Shaping a minibinder against a PilZ domain protein

Our target is a PilZ domain-containing protein from Myxococcia: MEGKRERRRRVRVPLEVEAREVVPRGQGPVQARDISELGIRYEQSAFAPRIDGDQVLLQFHLPGDPEPIEIEAMIADERCLARTSETRATFLWPRPDDARRIREYVAARVGERKSGRP

We start from this 92-residue minibinder: MEFELTEVVPVEGKVKSLYEALGYALARFRALGLEFEKDGVEYRISMDDDGEATATLTSPTVKITVHAFRDPETGELHIYRLELSRRKEAAQ

The site centers on a target strand running from Ile75 to Leu81, along with nearby loops that carry Pro49, Arg50, Asp54 and Arg83. All structures and effects here come from prediction, and real binding may differ. The starting design has no convincing placement on the target. Each mutant is built on the best design so far, the incumbent, and compared with it.

We begin with p.Leu18Arg, in the binder's first helix, and p.Arg44His, in its third strand. Predicted affinity improves, and we keep both. The binder now settles into place: Arg18 forms a salt bridge with the target's Asp54 and hydrogen-bonds to the backbone of Ile75 and Ala76. His44 hydrogen-bonds to the target's Asp77 and rests against Arg79, where an arginine might have been repelled. The two swaps share the credit.

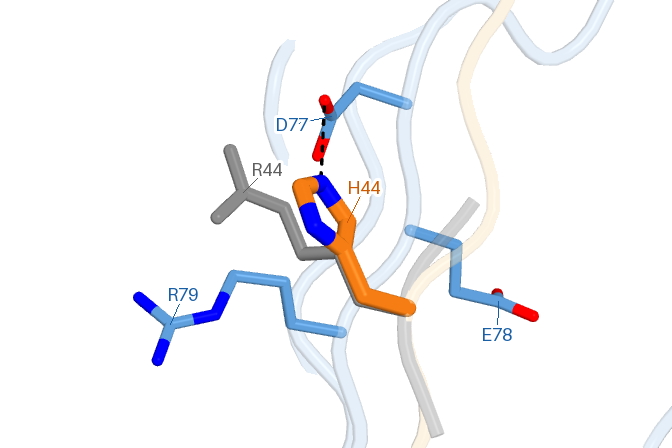
The p.Arg44His swap beside target Asp77, Glu78 and Arg79, with the old side chain gray, the new one orange and the target blue. Each close-up shows one of several predicted models, with close polar atoms joined by dashes; the description keeps to bonds found in a majority of the models.

At the same positions, p.Arg18Ile with p.His44Glu probably impairs binding, according to the model. The placement becomes uncertain again. Isoleucine cannot supply arginine's polar contacts, and glutamate would bring negative charge toward the target's Asp77; either could be responsible.

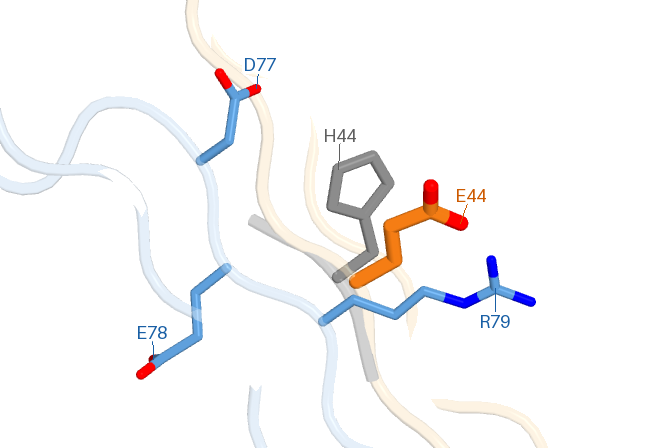
The p.His44Glu swap with target Asp77, Glu78 and Arg79.

The p.Glu42Arg mutant, also in the third strand, is a weaker predicted binder than the incumbent. Glu42 lies against the target's Leu81, but with arginine there, no reliable pose emerges. Repulsion from the target's nearby Arg79 is a plausible cause.

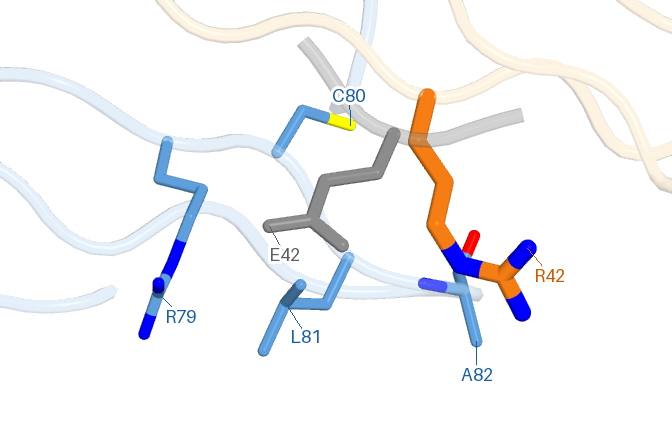
The p.Glu42Arg swap with target Arg79, Cys80, Leu81 and Ala82.

As far as predicted binding goes, pairing p.Lys38Pro in a loop with p.Ile45Val in the third strand is beneficial, and both carry forward. Pro38 grazes the target's Ala82, whereas lysine had no lasting contact. Val45 keeps isoleucine's packing and backbone hydrogen bond with the target's Glu78. The binder's Tyr19 and Tyr43 lose some packing, but its Met47 gains a backbone bond to the target's Ala76. Extending the pairing between the two strands may be what helps.

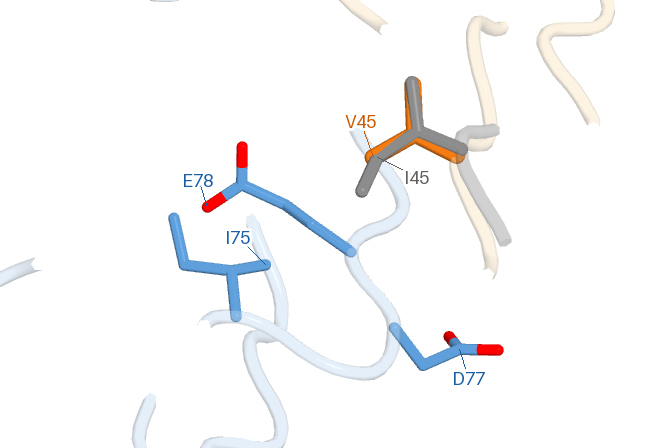
The p.Ile45Val swap with target Ile75, Asp77 and Glu78.

Back in the first helix, modelled binding after p.Tyr19Phe is far worse than the incumbent's. Tyr19 packs against the target's Pro49, Arg50 and Glu78, and hydrogen-bonds to Glu78. Phenylalanine still packs, now against Arg50, Ile75 and Glu78, but the hydrogen bond is gone. Since only a hydroxyl has been removed, that bond looks important.

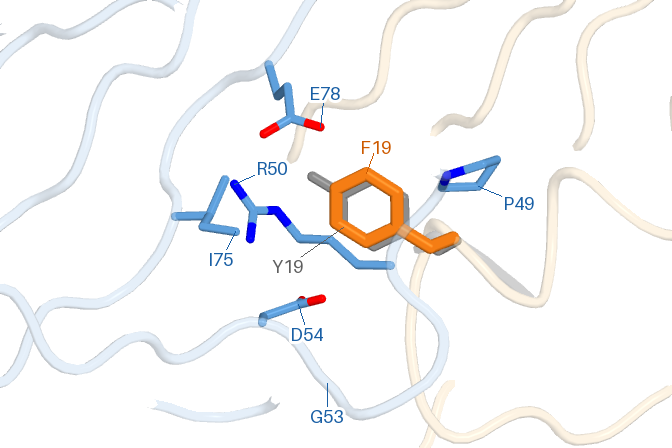
The p.Tyr19Phe swap with target Pro49, Arg50, Asp54, Ile75 and Glu78.

Putting p.Tyr19Gln into the binder is expected to weaken binding greatly. The model can no longer place the complex with confidence. Glutamine can hydrogen-bond, but it lacks tyrosine's reach and broad ring, so polarity alone seems insufficient.

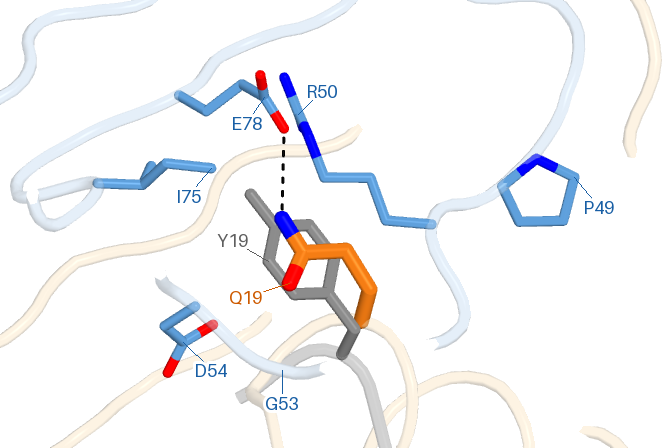
The p.Tyr19Gln swap with target Pro49, Arg50, Asp54, Ile75 and Glu78.

For p.Tyr19Arg, predicted affinity declines steeply from the incumbent's. Again there is no dependable pose. Arginine could in principle pair with the target's Glu78, but it would also approach Arg50. These three replacements suggest that the position needs ring and hydroxyl together.

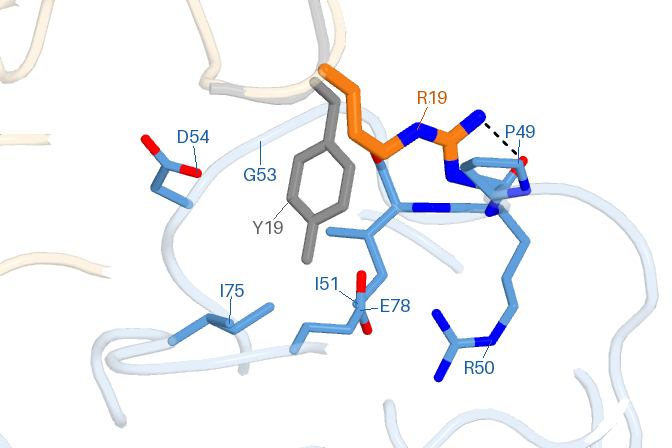
The p.Tyr19Arg swap with target Pro49, Arg50, Asp54, Ile75 and Glu78.

Combining p.Leu22Val in the first helix with p.Ser46Glu in the third strand probably impairs binding severely, the model says. The shorter valine loses leucine's contact with the target's Pro49. Ser46 only brushes the target's Ala76 and Asp77, while glutamate puts a like charge close to Asp77, and the binder's His44 stops packing there. Lost packing and repulsion could both contribute.

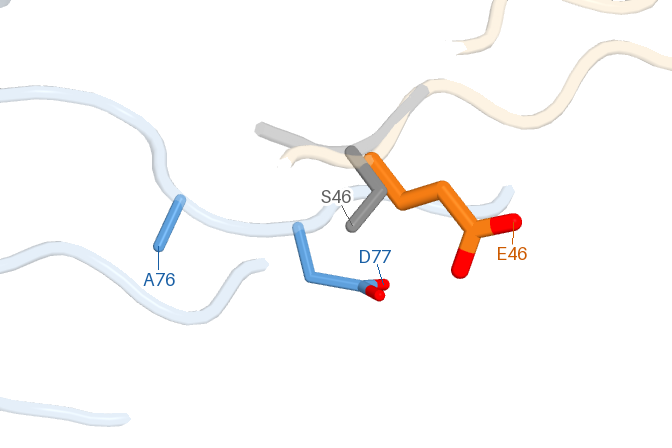
The p.Ser46Glu swap with target Ala76 and Asp77.

The mutant carrying p.Tyr43Trp in the third strand and p.Gly75Lys in the sixth is a stronger predicted binder, and becomes the incumbent. Tryptophan gives up tyrosine's hydrogen bonds to the target's Arg25 and Glu78 and makes one to the backbone of Phe47. It keeps the backbone bond to Cys80 and spreads its packing beyond Pro49 and Cys80 to Phe47, Ala48, Glu78 and Arg79. The binder's Ser46 also gains a hydrogen bond to the target's Asp77. Binder position 75 makes no stable contact either way, so the larger ring is the likelier explanation, though it is not tested alone.

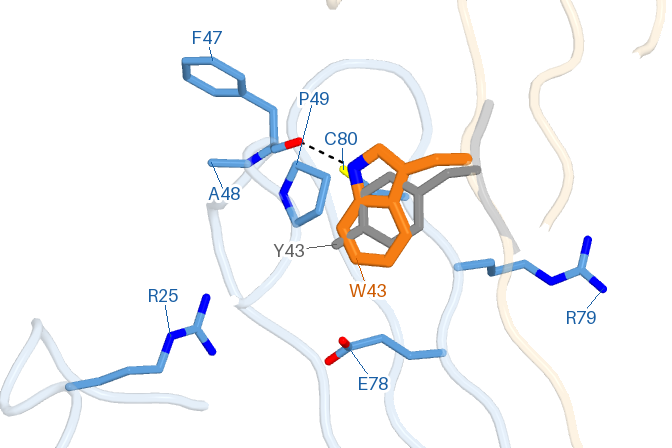
The p.Tyr43Trp swap with target Arg25, Phe47, Ala48, Pro49, Glu78 and Cys80.

For predicted binding, p.Arg18Lys is beneficial, and we keep it. Lysine retains the salt bridge to the target's Asp54 and the bond to the Ile75 backbone. It lets go of Ala76 but now packs against Asp54 and Ile75, while the binder's Tyr19 gains a hydrogen bond to the target's Arg50. The slimmer side chain may simply fit more snugly.

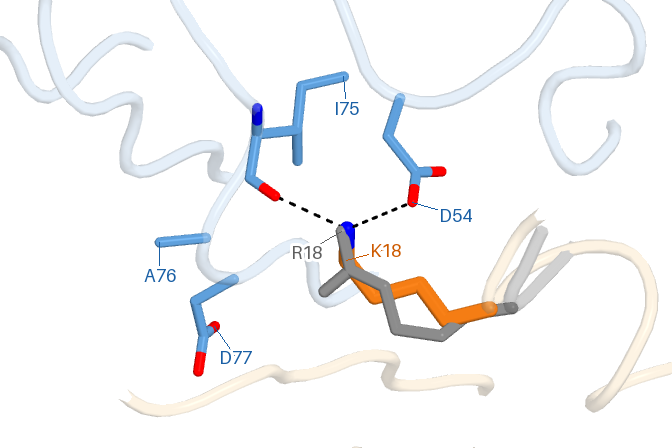
The p.Arg18Lys swap with target Asp54, Ile75, Ala76 and Asp77.

Computed binding after p.Val9Leu in the first strand and p.Gly23Leu in the first helix is worse than the incumbent's. Position 9 stays out of contact, and Leu23 adds only a glancing touch on the target's Ile51. Lys18 gains a backbone bond to the target's Asp54, but Glu42 loses its packing and salt bridge with the target's Arg79, and His44 its packing on Asp77. Added bulk may shift the binder a little.

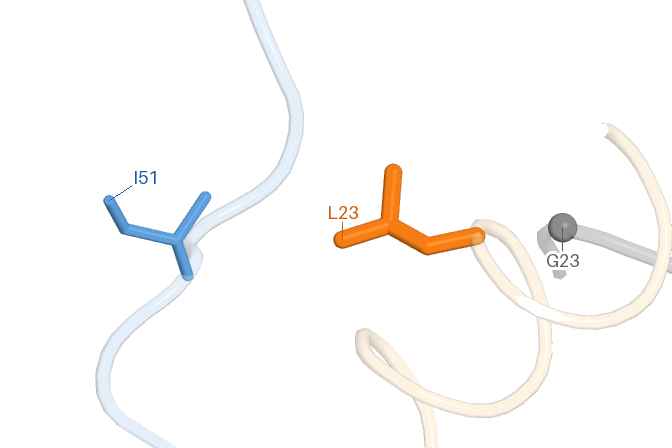
The p.Gly23Leu swap with target Ile51.

Introducing p.Arg70Tyr into the binder's fifth strand is predicted to weaken binding. Arginine has no regular partner on the target, and tyrosine scarcely reaches Met74. Lys18 again gains its backbone bond, but the binder loses the Tyr19 bond to the target's Arg50 and the Glu42 salt bridge to Arg79. Those indirect losses may outweigh the gains.

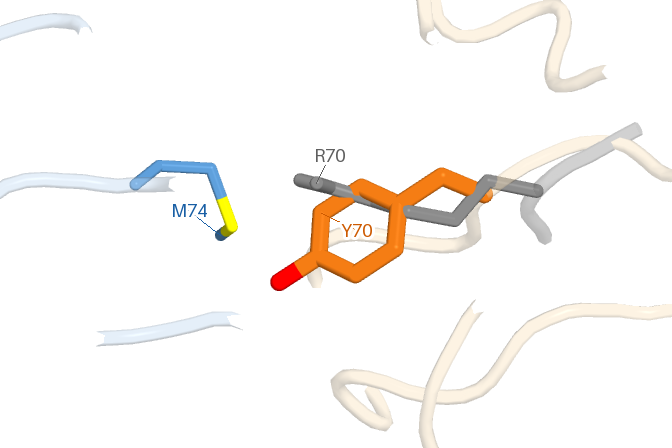
The p.Arg70Tyr swap with target Met74.

With p.Lys88Val, predicted affinity shows no real departure from the incumbent, which we retain. Neither side chain at this loop position engages the target, consistent with a neutral result.

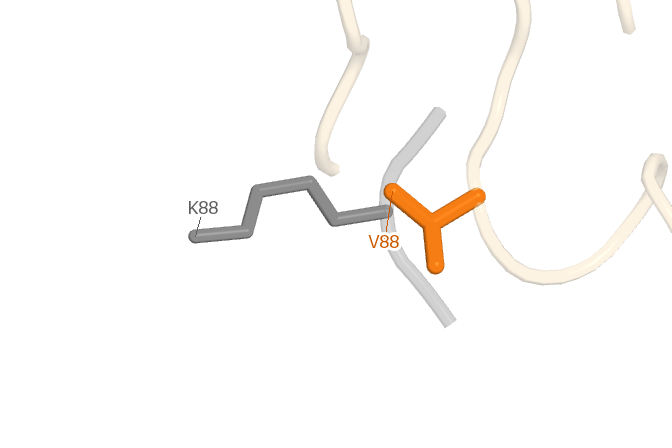
The p.Lys88Val swap, with no target residue near enough to draw.

Together, p.Gly23Leu and p.Trp43Tyr probably impair binding in the model. Leu23 finds no lasting contact this time. Tyrosine regains a hydrogen bond to the target's Glu78 but lacks tryptophan's packing on Ala48. The binder's Tyr19, Leu22 and His44 also lose contacts, and we cannot divide the blame between the swaps.

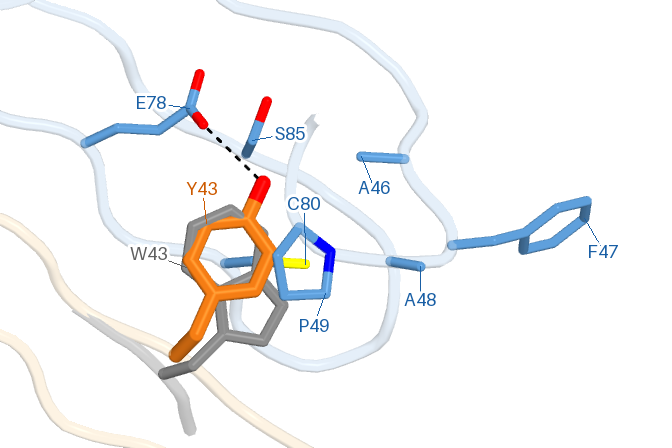
The p.Trp43Tyr swap with target Phe47, Ala48, Pro49, Glu78 and Cys80.

The p.Pro10Asp mutant, in the first strand, is a weaker predicted binder than the incumbent. Neither residue contacts the target steadily. Lys18 gains a backbone bond to the target's Asp54, yet Tyr19 loosens from the target's Arg50 and Asp54, and Glu42 from Arg79. Proline may help hold the binder's shape, but the contacts do not establish that.

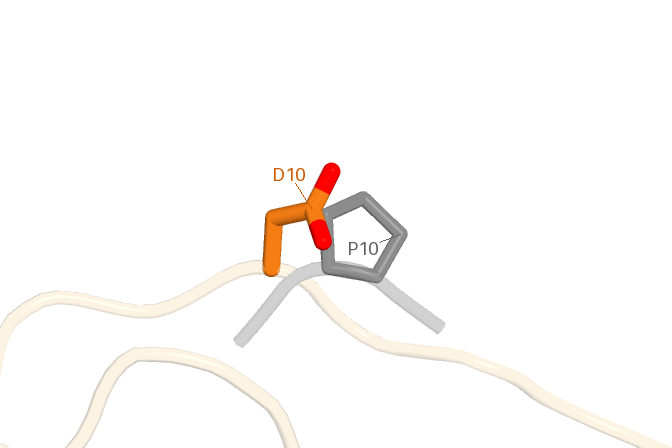
The p.Pro10Asp swap, with no target residue near enough to draw.

As for modelled binding, p.Leu34Ala in a loop plus p.Trp43Tyr is detrimental. Position 34 stays clear of the target. Tyr43 hydrogen-bonds to the target's Glu78 but misses both Ala48 and Pro49, which tryptophan covers. That fits a preference for the larger ring, although the loop swap could also matter.

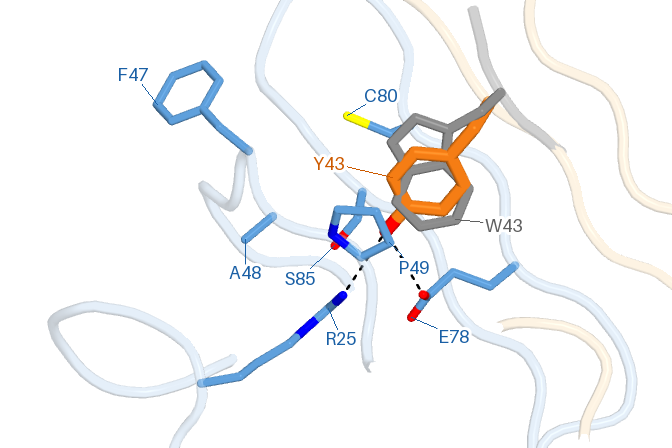
The p.Trp43Tyr swap with target Arg25, Ala48, Pro49, Glu78 and Cys80.

Predicted binding after p.Lys18Tyr and p.Pro38Gly is on par with the incumbent's, so neither is kept. Tyr18 gives up the salt bridge but still packs against the target's Asp54 and Ile75, with hydrogen bonds to both. Gly38 loses the backbone bond to the target's Ala82 and the packing on Arg83 that proline makes in the incumbent. The binder's Lys16 and Ser17 gain contacts along the target's Arg50 to Asp52, while Tyr19 and Leu22 lose some. Gains and losses appear to cancel, so a positive charge at position 18 may not be essential.

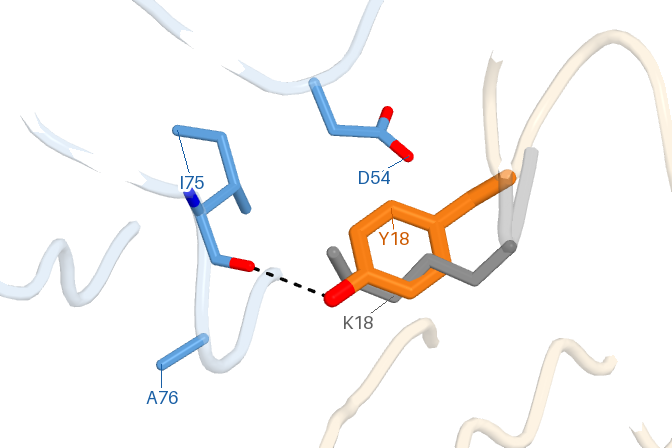
The p.Lys18Tyr swap with target Asp54, Ile75 and Ala76.

On its own, p.Leu34Ala is expected to weaken binding. Interface contacts offer no explanation; perhaps leucine supports the binder's fold. This also means we cannot pin the earlier decline with this swap on Tyr43.

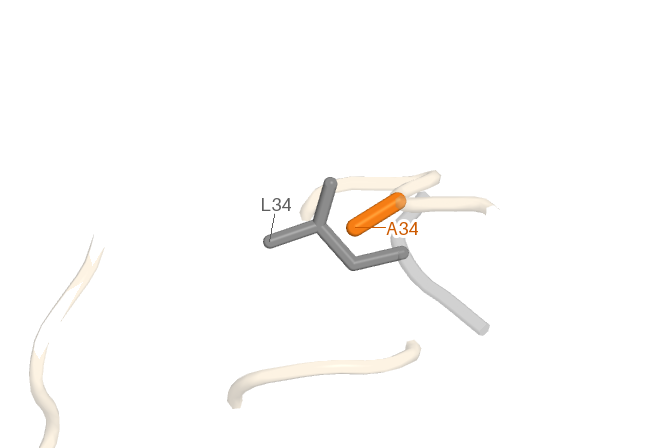
The p.Leu34Ala swap, with no target residue near enough to draw.

The best design carries p.Leu18Lys, p.Lys38Pro, p.Tyr43Trp, p.Arg44His, p.Ile45Val and p.Gly75Lys. It has a confidently modelled interface and far better predicted binding than the start: MEFELTEVVPVEGKVKSKYEALGYALARFRALGLEFEPDGVEWHVSMDDDGEATATLTSPTVKITVHAFRDPETKELHIYRLELSRRKEAAQ

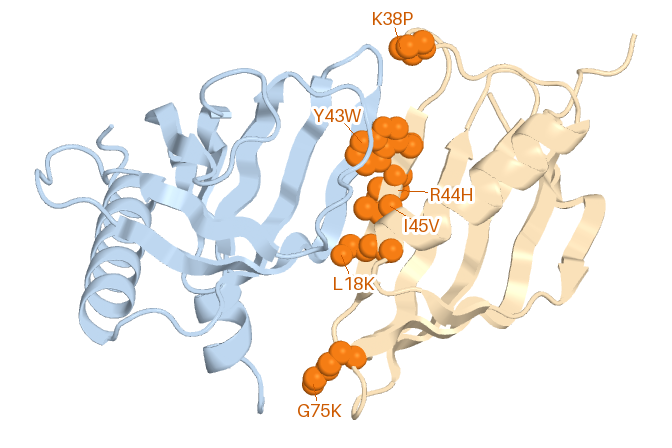
The whole final complex, with the target pale blue, the binder pale orange and side chains that differ from the start as orange spheres.

So what does this target want? The predictions favor a binder strand that pairs with its own, through backbone bonds from Trp43, Val45 and Met47 to the target's Cys80, Glu78 and Ala76. Along that strand, they favor an acid at 42 facing the target's Arg79, probably a large aromatic at 43 over Ala48 and Pro49, and uncharged polar residues at 44 and 46 beside Asp77. At the edges, the binder's Pro38 meets the target's Ala82 and Arg83, while its Asp39 and Asp49, neither of them varied, form salt bridges with Arg83 and Arg10.

On the helix, the clearest preference is tyrosine at 19, with its ring packed and its hydroxyl bonded. Position 18 suits a long side chain that packs and hydrogen-bonds at the target's Asp54 and Ile75, with lysine ahead of arginine, and Leu22 reaches the target's Pro49. The predictions argue against replacing Tyr19, putting arginine at 42, or crowding the target's Asp77 with acids. They also counsel care with the binder's Pro10, Leu34 and Arg70, which seem to matter even without steady contact with the target.